A cysteine on a helix marks one end of the binding site on this bacterial VOC domain-containing protein. From there the surface runs across charged helical side chains to a strand glutamate and a nearby tyrosine.

Target sequence: MQKFVHHICIQTNRYEESLQFYRDVLGFELINESPNFHGRHYNSWLRLGGFCIELQTGKIGETLRGVDRDTEGIVHLCLWVDDLDREVENIKQCGCELILKNNQEIYKVENGRLCKLIAPEGTIIELRDNQGI

Starting minibinder, 93 residues: MEELDPLEALRAASWELYLKTRDPEIKADQIELLKLKRMLRHGRISEEEFDRRFAALPTVDELVEAIRRYLRRRGFGGFRFRRGGFDFRFRRR

Predicted complex (target, then binder):
């Protein structure tokens, strides 16, 4: 039996904003939403291609801590895109800001280009047009 | 066919309004509207509470007009939705 990465789980204090970001800015499809999910107000499954995000609220009555810049663990989620310039234009048209590096929105890397932005809940999202490592 | 999910219609109409205006107050109100409608759908607030909080949104007039335009374009002209749908009679002025 082979293994594959099925999904990641993202928790957010800004459920409606996060849901809108992944659906309307990044193009994920909402597959379903479960209310009253294991002590949480909502849990949603989002899909883009063969990859899923499980997006959920914190436990009812709790507030999640924000993202720290120097925390160990996942640093970003990366999406490959076939036309990075088009994606950057769409992101800006949606009112989102890109992270600047040396006053540039798009960075050259060894075999391509990438950009980064921050999701409402603080997840760093990278978009890149190079599939190679 | 011509049936719309009320939550999805509100999402699409209000997102379209935000993209046309780039007004952050409209975006904030859109987010609150979607939260309220989701809560209503799942029985967490009453229709009276929804109507009251919807009518209190700072950009409610713009949102109502955007929703009406959206519904008209989809063939719902002349309809009013009631009771947990798109009933906007309470704060038309």
């Amino acid at each position: 039996m082979q293994k594959f990465v099925h999904h990641i789980c993202i928790q957010t204090n800004r459920y409606e904003e996060s849901l809108q970001f992944y659906r309307d800015v990044l193009g994920f499809e909402l597959i379903n939403e479960s209310p009253n999910f294991h002590g949480r107000h909502y849990n949603s499954w989002l899909r883009l291609g063969g990859f899923c995000i499980e997006l959920q609220t914190g436990k009812i009555g709790e507030t999640l801590r924000g993202v720290d810049r120097d925390t160990e663990g996942i640093v970003h989620l990366c999406l490959w895109v076939d036309d990075l310039d088009r994606e950057v234009e769409n992101i800006k048209q949606c009112g989102c800001e890109l992270i600047l590096k040396n006053n540039q929105e798009i960075y050259k890397v060894e075999n391509g280009r990438l950009c980064k932005l921050i999701a409402p809940e603080g997840t760093i999202i990278e978009l890149r047009d190079n599939q190679g490592i | 066919m011509e049936e719309l999910d009320p939550l999805e219609a509100l999402r699409a109409a209000s997102w379209e309004l935000y993209l046309k205006t780039r007004d952050p107050e409209i975006k904030a109100d859109q987010i609150e509207l979607l939260k309220l409608k989701r809560m209503l759908r799942h029985g967490r607030i009453s229709e009276e509470e929804f109507d009251r909080r919807f009518a209190a949104l700072p950009t409610v007039d713009e949102l109502v007009e955007a929703i009406r335009r959206y519904l008209r374009r989809r063939g719902f002209g002349g309809f009013r939705f009631r009771r947990g749908g798109f009933d906007f009679r309470f704060r038309r002025r």

Every structure and every effect on binding described here was computed, and none was measured. Each design was made from the running best and compared with it.

The first design combined W15L and Y18M in binder helix 1. W15 lay against target Q20, D24 and C94, while Y18 grazed target C94 and G95. The pair scored far below the start, with no reliable bound pose. Leucine probably could not cover the surface that the broad tryptophan ring had, though Y18M may have contributed.

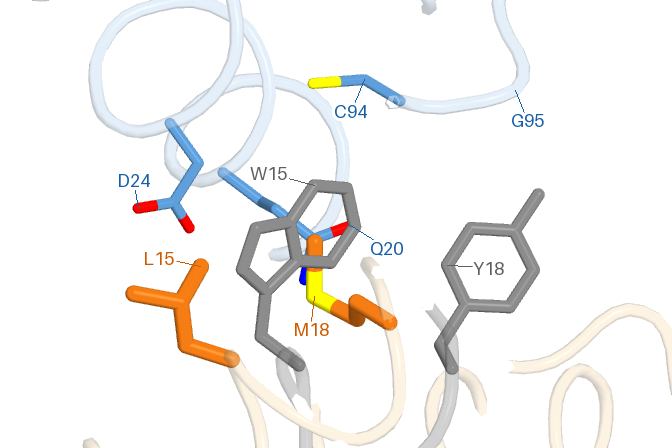
W15L and Y18M overlaid on the earlier pose, with old side chains gray, new ones orange, and target Q20, D24, C94 and G95 blue. In every panel, a dashed line is a polar contact in that particular model; a bond that most other predictions lack is treated as absent in the text.

Next came R11P and H42N. R11 formed a salt bridge with target D24 and rested against the like-charged target R23; H42 leaned on target P35 and Y42. The substitutions were predicted to be very harmful, leaving the binder's placement uncertain. Proline removes the charge and tends to disrupt helices, while asparagine lacks histidine's ring, so either could be responsible.

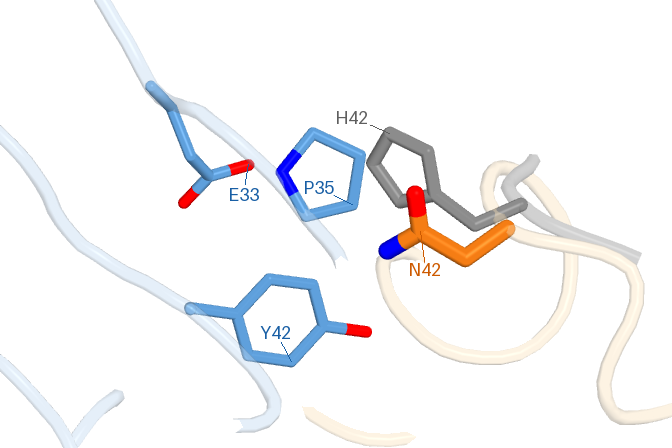
H42N on the earlier pose, near target E33, P35 and Y42.

R11G and H42D revisited those positions alongside R38S in helix 2. R38 bridged to target E16 and E33 and lay against target Y15 and Y42. This design came out far behind in the prediction and had no convincing pose. Removing two arginines and adding an aspartate probably suited the acidic surface poorly.

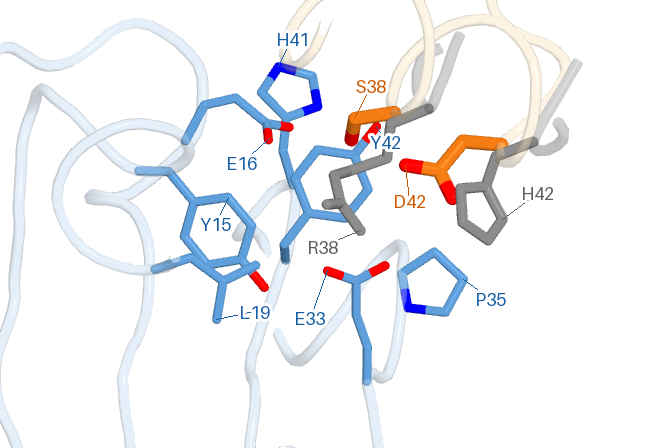
R38S and H42D on the earlier pose, near target E16, E33, P35 and Y42.

R11W and R38V exchanged the same salt-bridging arginines for hydrophobic residues. The design badly underperformed in silico, and no dependable complex emerged. Nonpolar surface apparently could not stand in for charge pairing.

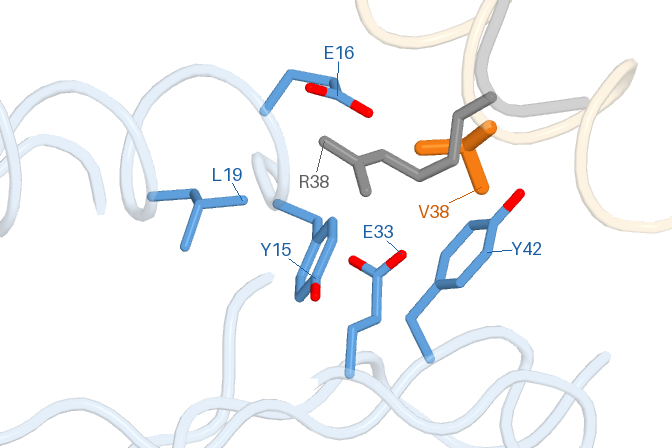
R38V on the earlier pose, near target Y15, E16, E33 and Y42.

T59S, in a binder loop, and V60Y, in helix 4, changed residues with no lasting target contact. They scored above the start and were carried forward in the new running best. Neither new side chain engaged the target, so the contacts did not explain the gain.

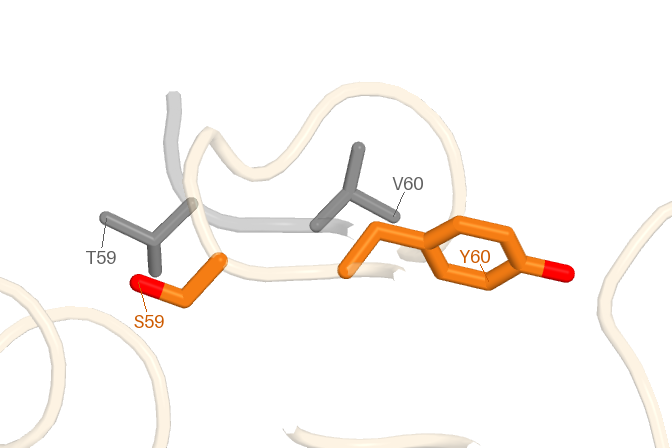
T59S and V60Y, with no target residue close enough to draw.

E8P replaced the helix 1 glutamate paired with target R23, and L34F enlarged a helix 2 leucine that touched target E16. The prediction put this design far behind, without a trustworthy pose. A lost salt bridge, a distorted helix or crowding by phenylalanine could each account for that.

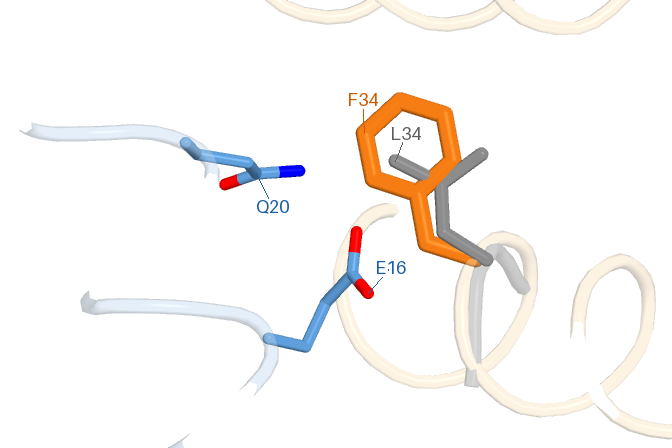
L34F beside target E16 and Q20.

L19R, K35R and K37A followed. L19 rested on target C94 and K35 on target E16, while K37 had no regular partner. Together they outperformed the running best in silico, and all three were kept. The arginines retained their predecessors' partners, and A37 stayed clear of the target. Arginine may suit this generally acidic site, but neither formed a salt bridge, and the credit could not be divided.

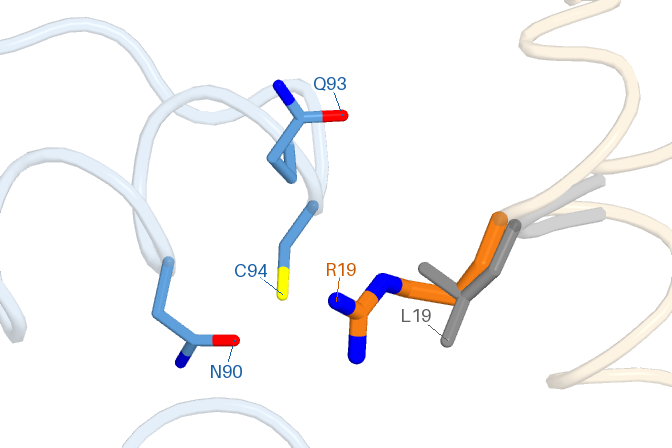
L19R near target N90, Q93 and C94.

Another design paired R44M with I67F. The binder's loop residue R44 hydrogen-bonded to target N36, H41 and Y42, whereas I67 in helix 4 made no consistent contact. The pair was predicted to be harmless but brought no gain, so it was not kept. M44 lost the hydrogen bonds yet still lay against target Y42, and F67 found no partner. Packing may therefore be enough at position 44.

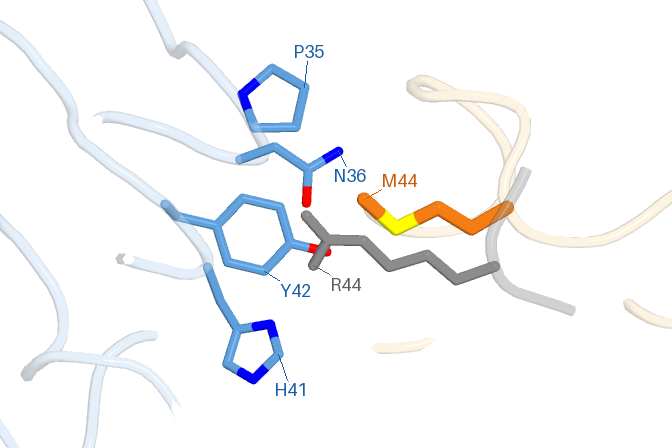
R44M among target P35, N36, H41 and Y42.

R38H, R44E and D61F altered the arginine between the target glutamates, the loop arginine and a helix 4 aspartate outside the interface. This combination scored far below the running best and could not be placed reliably. Histidine is shorter than arginine and mostly neutral, so it probably could not hold both salt bridges; E44 may have added repulsion.

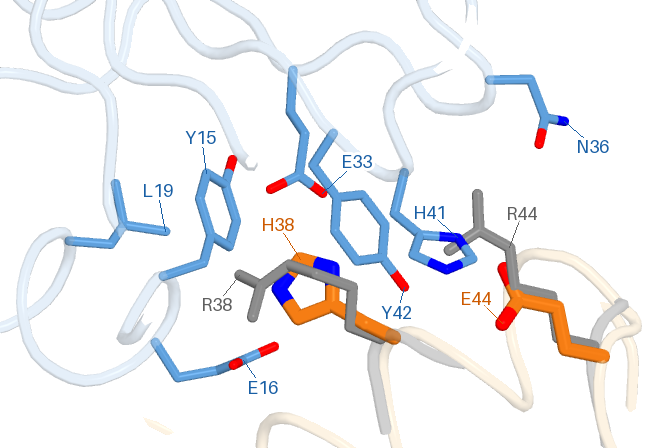
R38H and R44E on the earlier pose, near target E16, E33, N36, H41 and Y42.

E8R reversed the charge facing target R23, while Q30N shortened the helix 2 side chain that hydrogen-bonded to target Q20. The design was predicted to bind much more weakly, and its pose was unresolved. Repulsion between arginines and an amide falling short of its partner were both plausible causes.

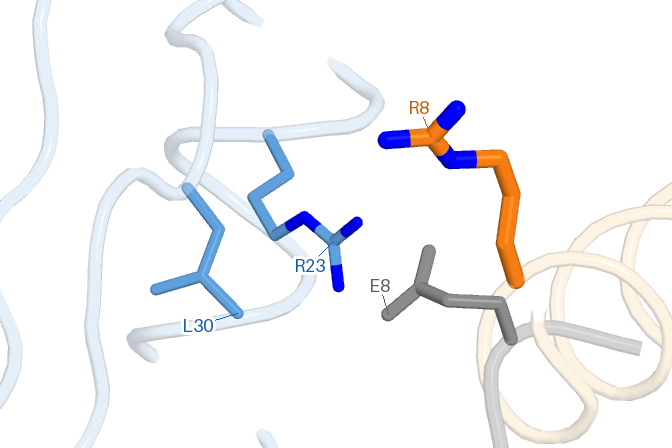
E8R near target R23 and L30.

R44M then returned with Y18A. In the running best, Y18 sat against target C94, and R44 still bonded to target N36, H41 and Y42. The design came out level in the prediction and was set aside. A18 lost contact, and M44 kept only target Y42. Elsewhere, binder R22 let go of target K92 and Q93, and binder L34 took over from I31 against target E16. Both original side chains appeared dispensable.

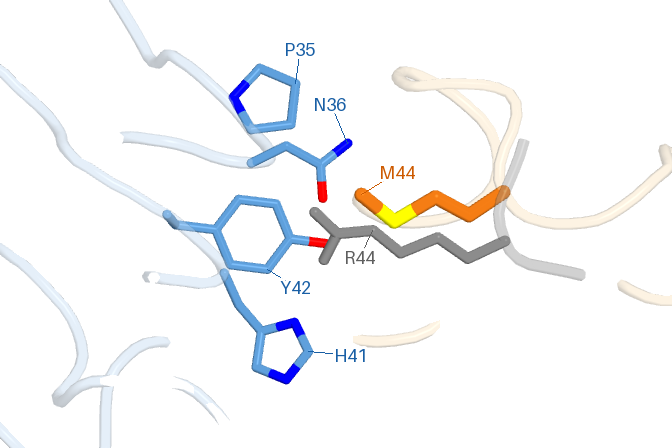
R44M beside target P35, N36, H41 and Y42.

R35K restored the original lysine against target E16, and R38Q put a neutral amide where arginine had bridged target E16 and E33. The design underperformed sharply in silico, yielding no credible complex. Because the start had docked with K35, R38Q was the likelier cause: glutamine can donate hydrogen bonds but cannot pair charges.

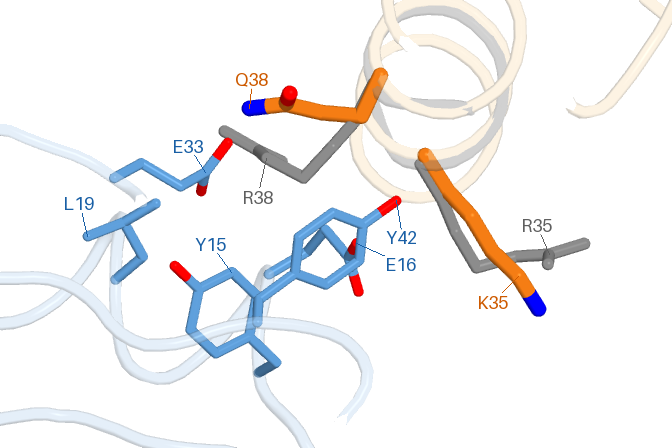
R38Q and R35K on the earlier pose, near target Y15, E16, E33 and Y42.

R38I and R44E again replaced the partner of those glutamates and the arginine reaching target N36, H41 and Y42. They were predicted to be strongly harmful, and the binding arrangement was uncertain. Isoleucine offers carboxylates nothing, and the added glutamate probably worsened the mismatch.

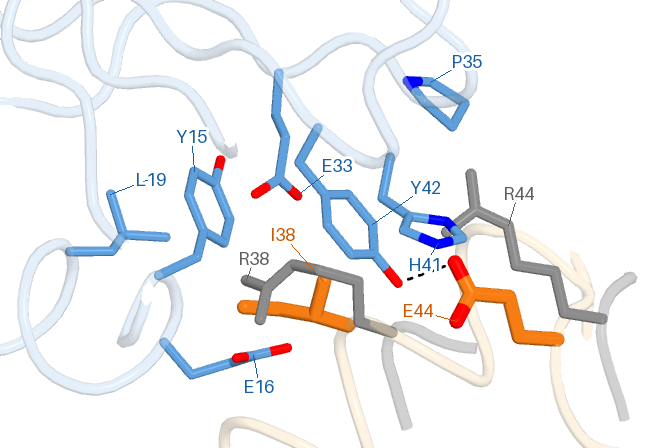
R38I and R44E near target E16, E33, H41 and Y42.

K27I and M39R changed helix 2 residues that only brushed target C94 and Y42, respectively. The pair scored far below the running best, with no secure pose. Such light contacts did not explain so large a loss.

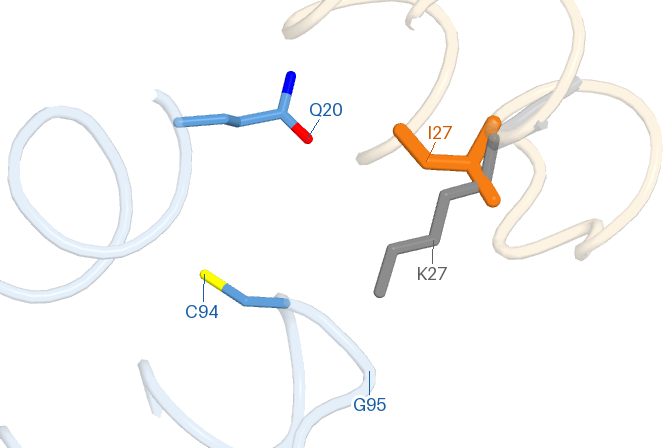
K27I on the earlier pose, near target Q20, C94 and G95.

R11D placed an acid where arginine had paired with target D24, and R38Y placed a ring where arginine had joined target E16 and E33. Predicted binding was much weaker, and no clear pose formed. D11 would be expected to repel target D24, while tyrosine supplies bulk without positive charge.

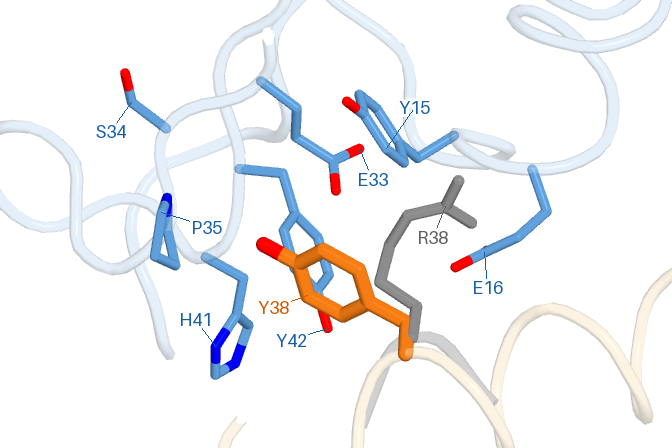
R38Y on the earlier pose, near target Y15, E16, E33 and Y42.

Y18A, removing the ring that met target C94, was tried again with I26L, at a helix 2 position lacking steady target contact. This design came out ahead in the prediction and became the running best. Neither new residue held the target, and binder R22 again lost target K92 and Q93. Since Y18A had scored level alongside R44M, I26L may have helped, or R44M may have masked a benefit; the contacts left this open.

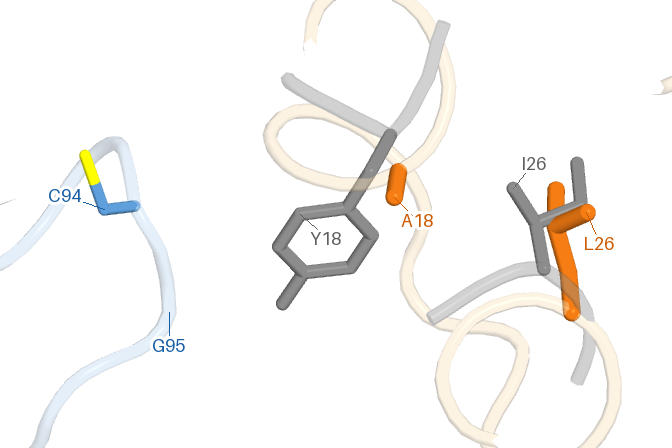
Y18A and I26L with target C94 and G95.

Q30M, L34F and R38V all fell in helix 2. Q30 hydrogen-bonded to target Q20, L34 skimmed target E16 and Q20, and R38 held its salt bridges. The trio scored far below the running best and gave no reliable complex, probably because hydrophobic side chains left polar target groups without partners.

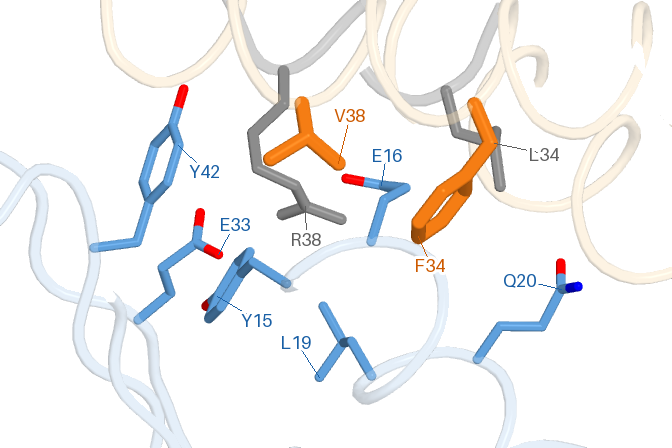
R38V and L34F on the earlier pose, near target E16, Q20, E33 and Y42.

The best design overall carried Y18A, L19R, I26L, K35R, K37A, T59S and V60Y. It scored far above the start, with a confidently predicted interface.

Final sequence: MEELDPLEALRAASWELARKTRDPELKADQIELLRLARMLRHGRISEEEFDRRFAALPSYDELVEAIRRYLRRRGFGGFRFRRGGFDFRFRRR

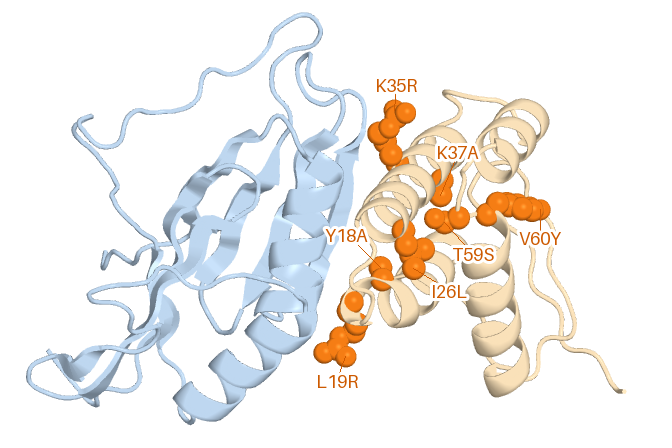
The final complex, with the target pale blue, the binder pale orange and side chains that differ from the start as orange spheres.

For this target, the predictions favored a long, positive side chain at binder position 38, reaching target E16 and E33 beside target Y15 and Y42. Every design that replaced this arginine fell far behind, although none replaced it alone. They also favored keeping binder E8 and R11 opposite target R23 and D24, the large W15 ring across target Q20, D24, V25 and C94, the Q30 amide at target Q20, and H42 against target P35 and Y42, where it also hydrogen-bonded to target E33 in the final model. That evidence likewise came from combined substitutions. Binder I31 covered target E16 and E17 but was never varied.

Position 44 accepted methionine, and position 18 needed no ring. The predicted gains came from substitutions at the rim or away from the interface, with the central contacts intact. The predictions argued against prolines in helix 1, like charges facing the target's salt-bridging residues, acids at positions 42 and 44, and hydrophobic replacements for the central polar side chains. They also suggested caution with L34F and with the K27I and M39R pair.